Side-chain swaps in a minibinder against a Mesorhizobium protein

The starting design is a 66-residue minibinder that lays its first strand along a strand of the target and rests a helix on the adjoining sheet. The target is an L-amino acid ligase C-terminal domain-containing protein from an unclassified Mesorhizobium, possibly shown as a single domain. All structures and effects on binding here are computed predictions, not measurements.

Target sequence: MRRSHSQTAVARFLVPDREGTLDWIGGDNRAAAVSGVAEVKLYLEPKTPIVRNGDTGDLIGYVIAASPTRARADAILQRAVGLIDWSITPFST

Starting design: MGTIIVTLQSPDGLSKKNEIKALKFLAKLVLKLIKEDEGNIEVIKRTIFIDEDGNISMRIRYREKD

Predicted structure:
Amino acid sequence: MRRSHSQTAVARFLVPDREGTLDWIGGDNRAAAVSGVAEVKLYLEPKTPIVRNGDTGDLIGYVIAASPTRARADAILQRAVGLIDWSITPFST
Amino acid sequence: MGTIIVTLQSPDGLSKKNEIKALKFLAKLVLKLIKEDEGNIEVIKRTIFIDEDGNISMRIRYREKD
């Protein structure tokens, strides 16, 4: 018989590890190509200053993965996030 | 009849108030994606909860229209 279907979507914000100038960000195209990734969005471009205030306005972006099971959605998200990397130069030396 | 669970893996330092706002934003995006794939839907119930790993989550029960 036809069963109810269910999905799990997991999302993670890309949080900068420090304040400073975003030198580069990459890997988002590879992350978006991972099977089960629903969306990769970057809010910031290179040369953008990052000031952390603990609010959503200081986030680099997000990744959303979806799968019928939570365990698989988590694995997809982990793999996709692991493909994204960036470099931040602190404001002062 | 469908069920979608949306889970936010919070970054460090995000306040509880902002986690709920972020979860609602993500749920809205997920519902938009479902509508694009499955057509119009009617949300029957939303329930916010903390999952077994401590992540804030929303369970959405919906049905397809047409």

Binder Thr3, Ile5, Thr7 and Gln9 make backbone hydrogen bonds along the target strand from His5 to Ala11. The binder helix, through Ala22, Phe25, Leu26, Leu29 and Val30, covers a largely nonpolar patch of target Ala9, Ala11, Phe13, Tyr62 and Ile64. Binder Asp51 and Asp53 form salt bridges with target Arg70. Every swap is made in the binder, and each step is compared with the current lead, initially the starting design.

The first step makes L26I, and predicted affinity rises. Isoleucine touches the same target residues as leucine, Ala11, Phe13 and Ile64, while binder Leu8 gains contact with target Ala11. Moving the branch closer to the backbone may let helix and strand settle better on this patch. The variant becomes the current lead.

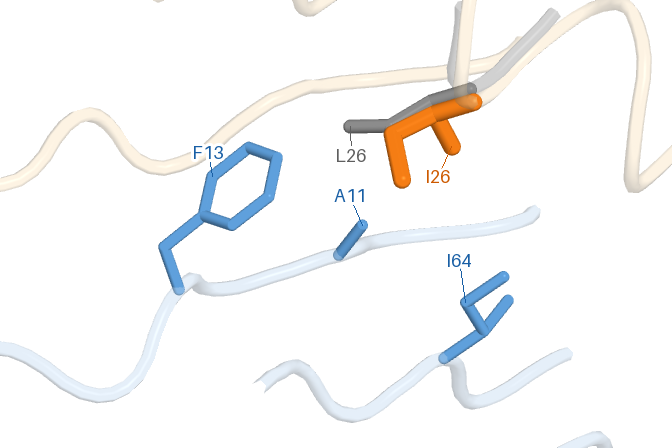
L26I with target Ala11, Phe13 and Ile64; close-ups show the old side chain in gray, the new one in orange and target residues in blue. Here and below, any dashes link polar atoms that lie close in one sampled model; the text goes by what most predictions agree on, which may be fewer bonds.

Step 2 combines I26M and L29F, which is predicted to weaken binding greatly. Met26 keeps the isoleucine's contacts and adds target Tyr62, while Phe29 trades target Tyr62 for Glu39 and stays on Ile64. A flexible methionine or a bulky ring may fit poorly under the helix, but their effects cannot be separated. The current lead stays.

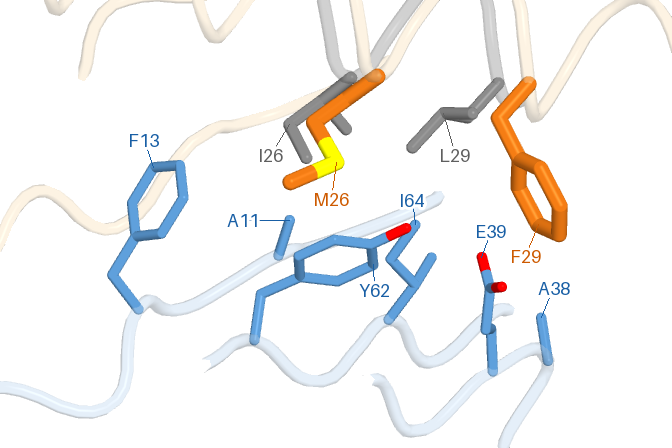
I26M and L29F with target Ala11, Phe13, Glu39, Tyr62 and Ile64.

With A22V in step 3, predicted affinity falls sharply. Both residues lie against target Phe13, and binder Gln9 even gains contact with target Val10, so the contacts do not explain the loss. The helix may have room for little more than a methyl group here, and alanine is retained.

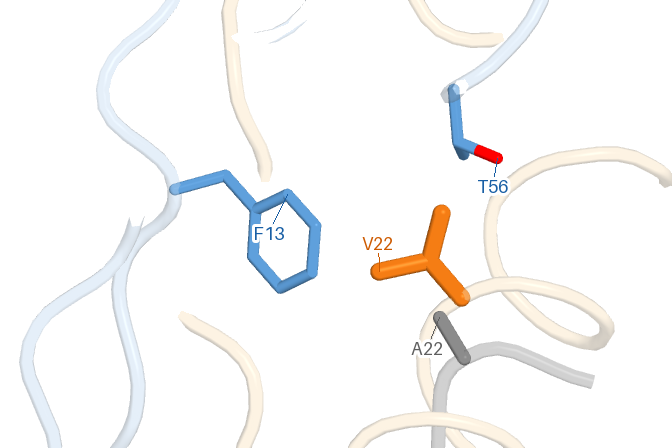
A22V with target Phe13 and Thr56.

Step 4 introduces I5P and leaves predicted affinity about the same. Proline, which has no backbone NH, loses the hydrogen bond to target Gln7, keeps the one to Ala9 and leans on Thr8. Binder Thr3 also loses its strand pairing and binder Leu8 leaves target Ala11, while binder Thr7 gains a hydrogen bond to target Arg70. Some fraying at this end seems tolerable, but the swap is not kept.

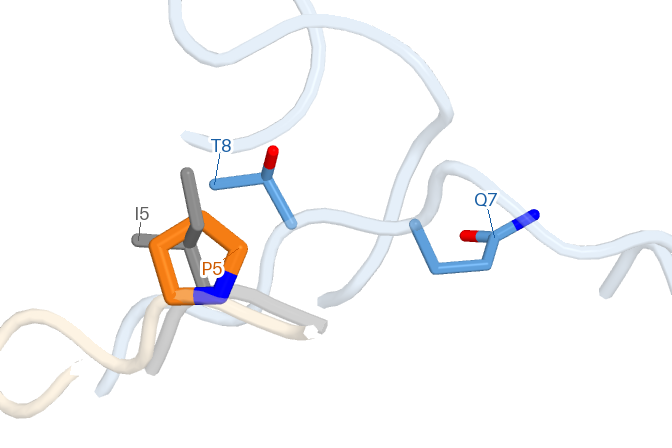
I5P with target Gln7 and Thr8.

The L8Q and D51S variant of step 5 is a far poorer predicted binder. Binder Gln8 still meets target Phe13 but leaves Ala11, and Ser51 gives up the salt bridge to target Arg70. Either a polar amide on the nonpolar patch or the missing charge pair could be responsible. Both swaps are dropped.

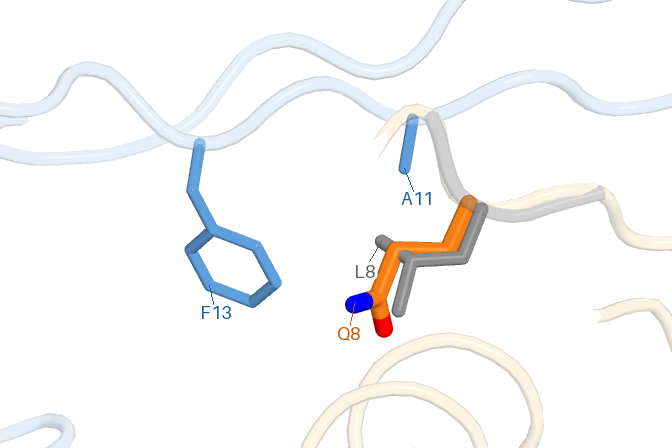
L8Q with target Ala11 and Phe13.

Step 6, I4L with N18I, has little effect on predicted affinity. Leucine replaces isoleucine against target Gln7, and binder position 18 goes from grazing target Thr56 to grazing Gly54. Binder Ile26 loses contact with target Phe13. Neither swap adds real packing, and the current lead stands.

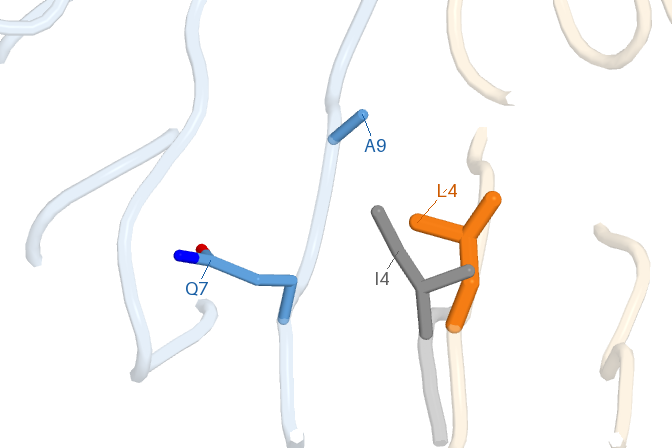
I4L with target Gln7 and Ala9.

In step 7, V6F, S15G and F25V are together predicted to diminish binding severely. Binder Phe6 presses on target Ala9, which valine hardly reached, and binder Val30 loses that contact. Val25 no longer reaches target Tyr62, while binder position 15 has no lasting contact either way. Crowding by one ring and removal of another are both plausible causes, and the set is discarded.

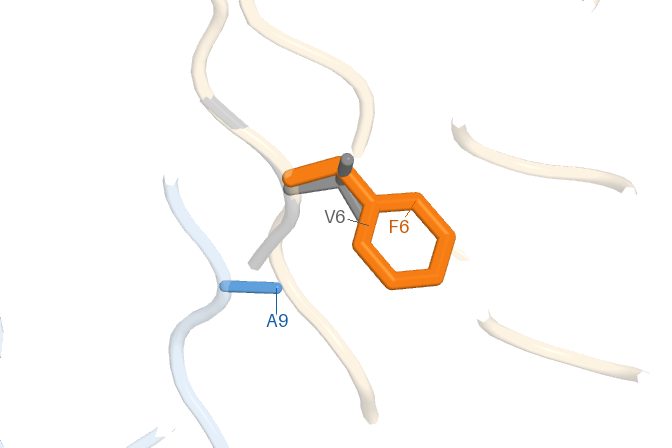
V6F with target Ala9.

Predicted affinity decreases in step 8, which makes I4Q, V6T and E38K. Binder Gln4 only skims target Ser6 to Ala9, where isoleucine rested on Gln7, and binder Thr3 loses its backbone bonds to target His5 and Gln7. Binder positions 6 and 38 remain marginal contacts. The more polar strand may be less well anchored, although proline loosened this end without a clear cost. Nothing is carried forward.

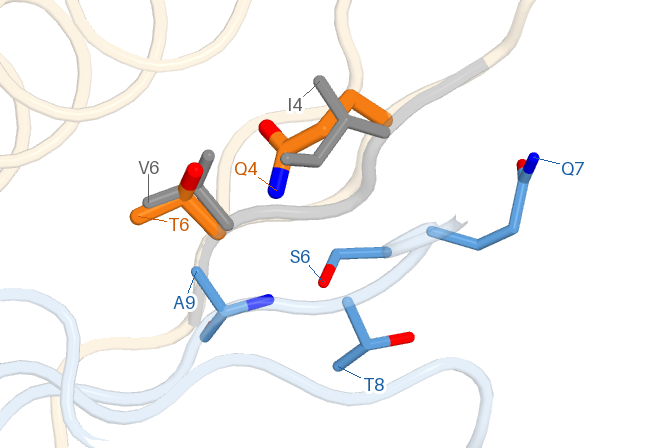
I4Q and V6T with target Ser6, Gln7, Thr8 and Ala9.

Step 9 brings T7I, Q9E and N18D, and predicted affinity holds roughly steady. Binder Ile7 preserves the strand pairing and adds target Thr8 and Val10 to the contact with Arg70. Binder Glu9 gains packing on target Val10 and a salt bridge with Arg12, but loses Leu77 and replaces a hydrogen bond to Asp74 with a nearby like charge. Asp18 drifts out of contact. Gains and losses may cancel, and the current lead is unchanged.

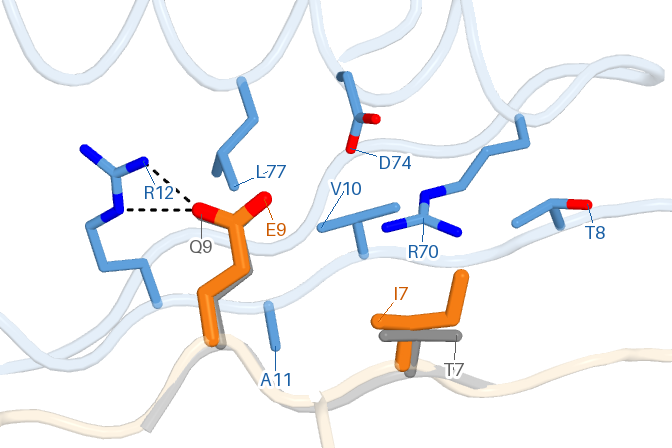
Q9E and T7I with target Val10, Arg12, Arg70, Asp74 and Leu77.

I5V and D51S, in step 10, likewise leave predicted binding much as it was. Valine keeps the backbone bonds to target Gln7 and Ala9, and Ser51 again forfeits the salt bridge to target Arg70. That bridge therefore looks dispensable, which points to L8Q as the likelier cause of the loss in step 5. Neither swap is adopted.

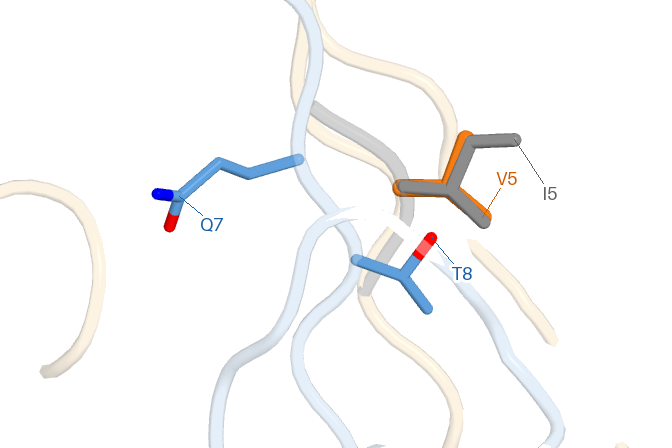
I5V with target Gln7 and Thr8.

Step 11 makes L29Y, V30D and E38D, and predicted affinity falls steeply. Tyr29 leaves target Ile64 and only brushes Tyr62, Asp30 loses target Ala9, and Asp38 has no lasting contact. Binder Ile26 also lifts off target Ile64, although Phe25 gains target Phe13. A large ring and a charge on the helix's nonpolar face probably unseat it, and the variant is set aside.

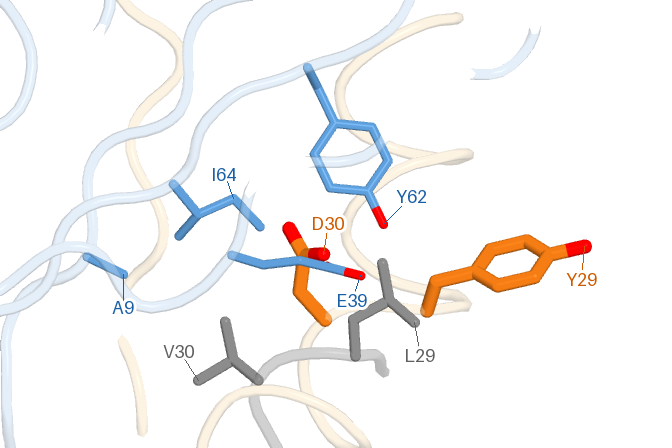
L29Y and V30D with target Ala9, Glu39, Tyr62 and Ile64.

The swaps I4E, T7F and N18Y in step 12 yield a much poorer predicted binder. Each adds contacts: Glu4 forms a salt bridge with target Arg3, Phe7 extends to target Thr8 and Val10, and Tyr18 lies on target Gly54 and Asp55. However, binder Asp53 loses its salt bridge with target Arg70, possibly because the new ring at position 7 crowds the arginine. No single swap can be blamed, and none is kept.

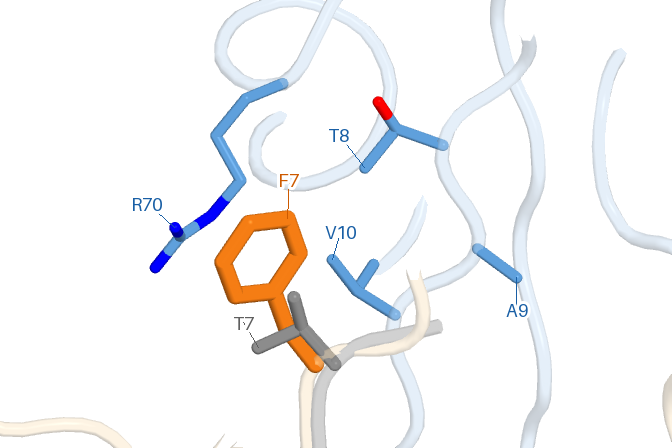
T7F with target Thr8, Ala9, Val10 and Arg70.

Step 13 pairs L14F with D51R, with no clear change in predicted affinity. Phe14 adds target Leu59 to the contact with Thr56, while Arg51 replaces the salt bridge to target Arg70 with a like charge. Binder Leu8 loses target Ala11, and binder Gln9 gains target Val10. Extra packing may offset the repulsion, or position 51 may simply matter little. The current lead remains.

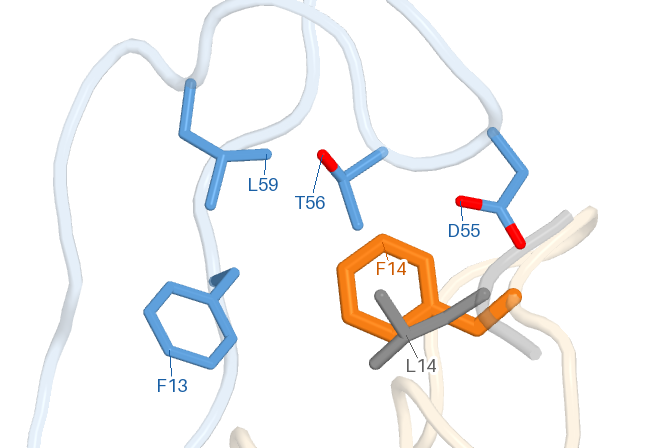
L14F with target Phe13, Asp55, Thr56 and Leu59.

In step 14, F25L, V30A and Y62F are predicted to weaken binding greatly. Leu25 leaves target Tyr62 and merely grazes Tyr43, and Ala30 scarcely reaches target Ala9. The binder's own position 62 loses its hydroxyl and the hydrogen bond to target His5. All three swaps remove contacts, so any may contribute, and all are dropped.

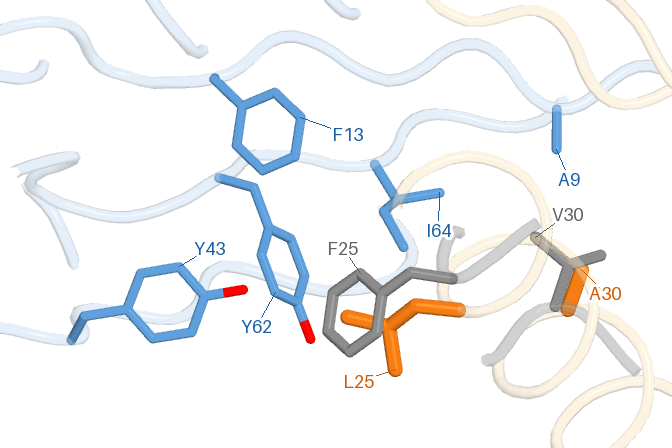
F25L and V30A with target Ala9, Phe13, Tyr43, Tyr62 and Ile64.

Step 15 combines T7I, Q9E and P11V, and predicted affinity increases. Binder Ile7 sits on target Val10 and Arg70, and Glu9 again pairs with target Arg12 while lying close to Asp74. Val11 keeps proline's contact with target Phe13 but not Val15 in this model. Binder Leu14 gains target Asp55, while binder Ile26 and Leu29 lose target Phe13 and Ile64, respectively. Comparison with step 9 suggests that either Val11 helps, perhaps by relaxing the loop, or Asp18 masked a gain. All three swaps enter the current lead.

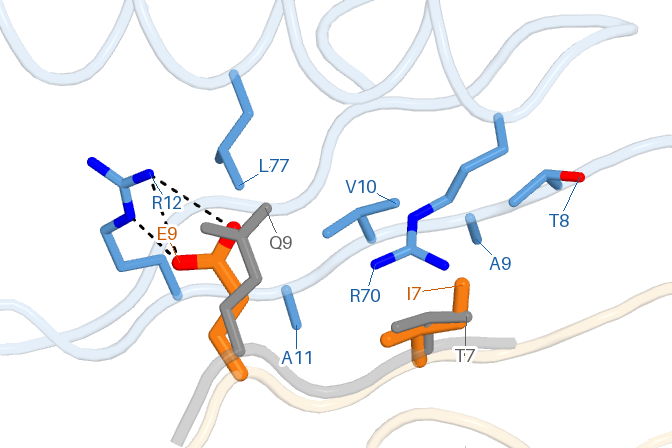
Q9E and T7I with target Val10, Arg12, Arg70 and Leu77.

L29T and L33Y, in step 16, are predicted to strengthen binding. Thr29 leaves target Tyr62, contacts Ile64 and hydrogen-bonds to Glu39. Tyr33 covers target Val37, Ala38 and Ala66, where leucine only grazed Ala38, and binder Ile34 gains target Gln7. A small hydroxyl-bearing residue plausibly suits the acidic edge of the patch, while a ring one turn along covers unused surface. The pair shares the credit and joins the current lead.

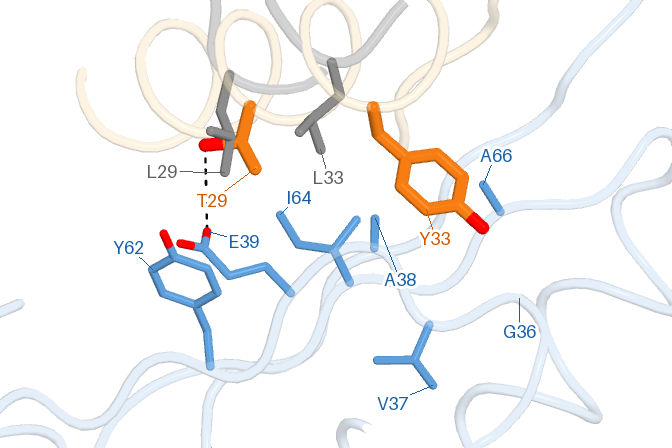
L29T and L33Y with target Val37, Ala38, Glu39, Tyr62, Ile64 and Ala66.

Step 17 makes I7R, V11I and D12E, and predicted affinity decreases. Binder Arg7 gains a salt bridge with target Asp74 but brings a positive charge beside target Arg70. Ile11 trades target Val15 for Leu59, and Glu12 adds a backbone hydrogen bond to target Arg52. Binder Thr29 and Tyr33 lose packing on target Glu39 and Ala66, respectively. Repulsion or a shifted helix may outweigh the new bonds, and the swaps are discarded.

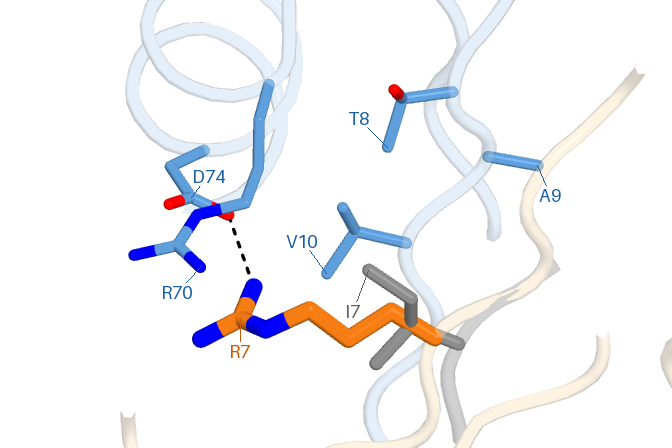
I7R with target Thr8, Ala9, Val10, Arg70 and Asp74.

The best design overall comes from step 16 and carries T7I, Q9E, P11V, L26I, L29T and L33Y. It is a far better predicted binder than the start, with a confidently modelled interface.

Final design: MGTIIVILESVDGLSKKNEIKALKFIAKTVLKYIKEDEGNIEVIKRTIFIDEDGNISMRIRYREKD

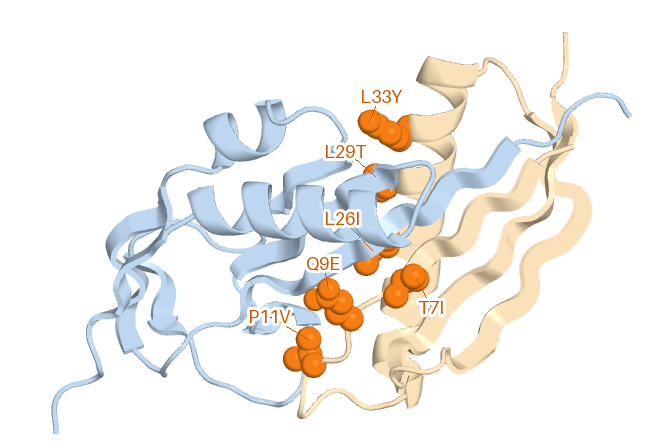
The whole final complex, with the target in pale blue, the binder in pale orange and side chains that differ from the start as orange spheres.

The predictions favor a binder strand paired with target His5 to Ala11, with some slack at its N-terminal end. They favor binder Ile7 against target Val10 and Arg70, Leu8 over target Ala11 and Phe13, Glu9 facing target Arg12, and Val11 beside target Phe13. Binder Asp53 retains its salt bridge with target Arg70, whereas position 51 appears permissive.

On the binder helix, they favor a small Ala22 against target Phe13, aromatic Phe25 on target Tyr62, branched Ile26 on target Ala11 and Ile64, and nonpolar Val30 on target Ala9. Binder Thr29 supplies a hydroxyl for target Glu39, and Tyr33 a ring over target Val37, Ala38 and Ala66. The clearest thing to avoid is valine at binder position 22. On the weaker evidence of combined swaps, the predictions also disfavor rings at binder positions 6, 7 and 29, arginine at 7, polar residues at 8 and 30, and smaller side chains at 25 and 30.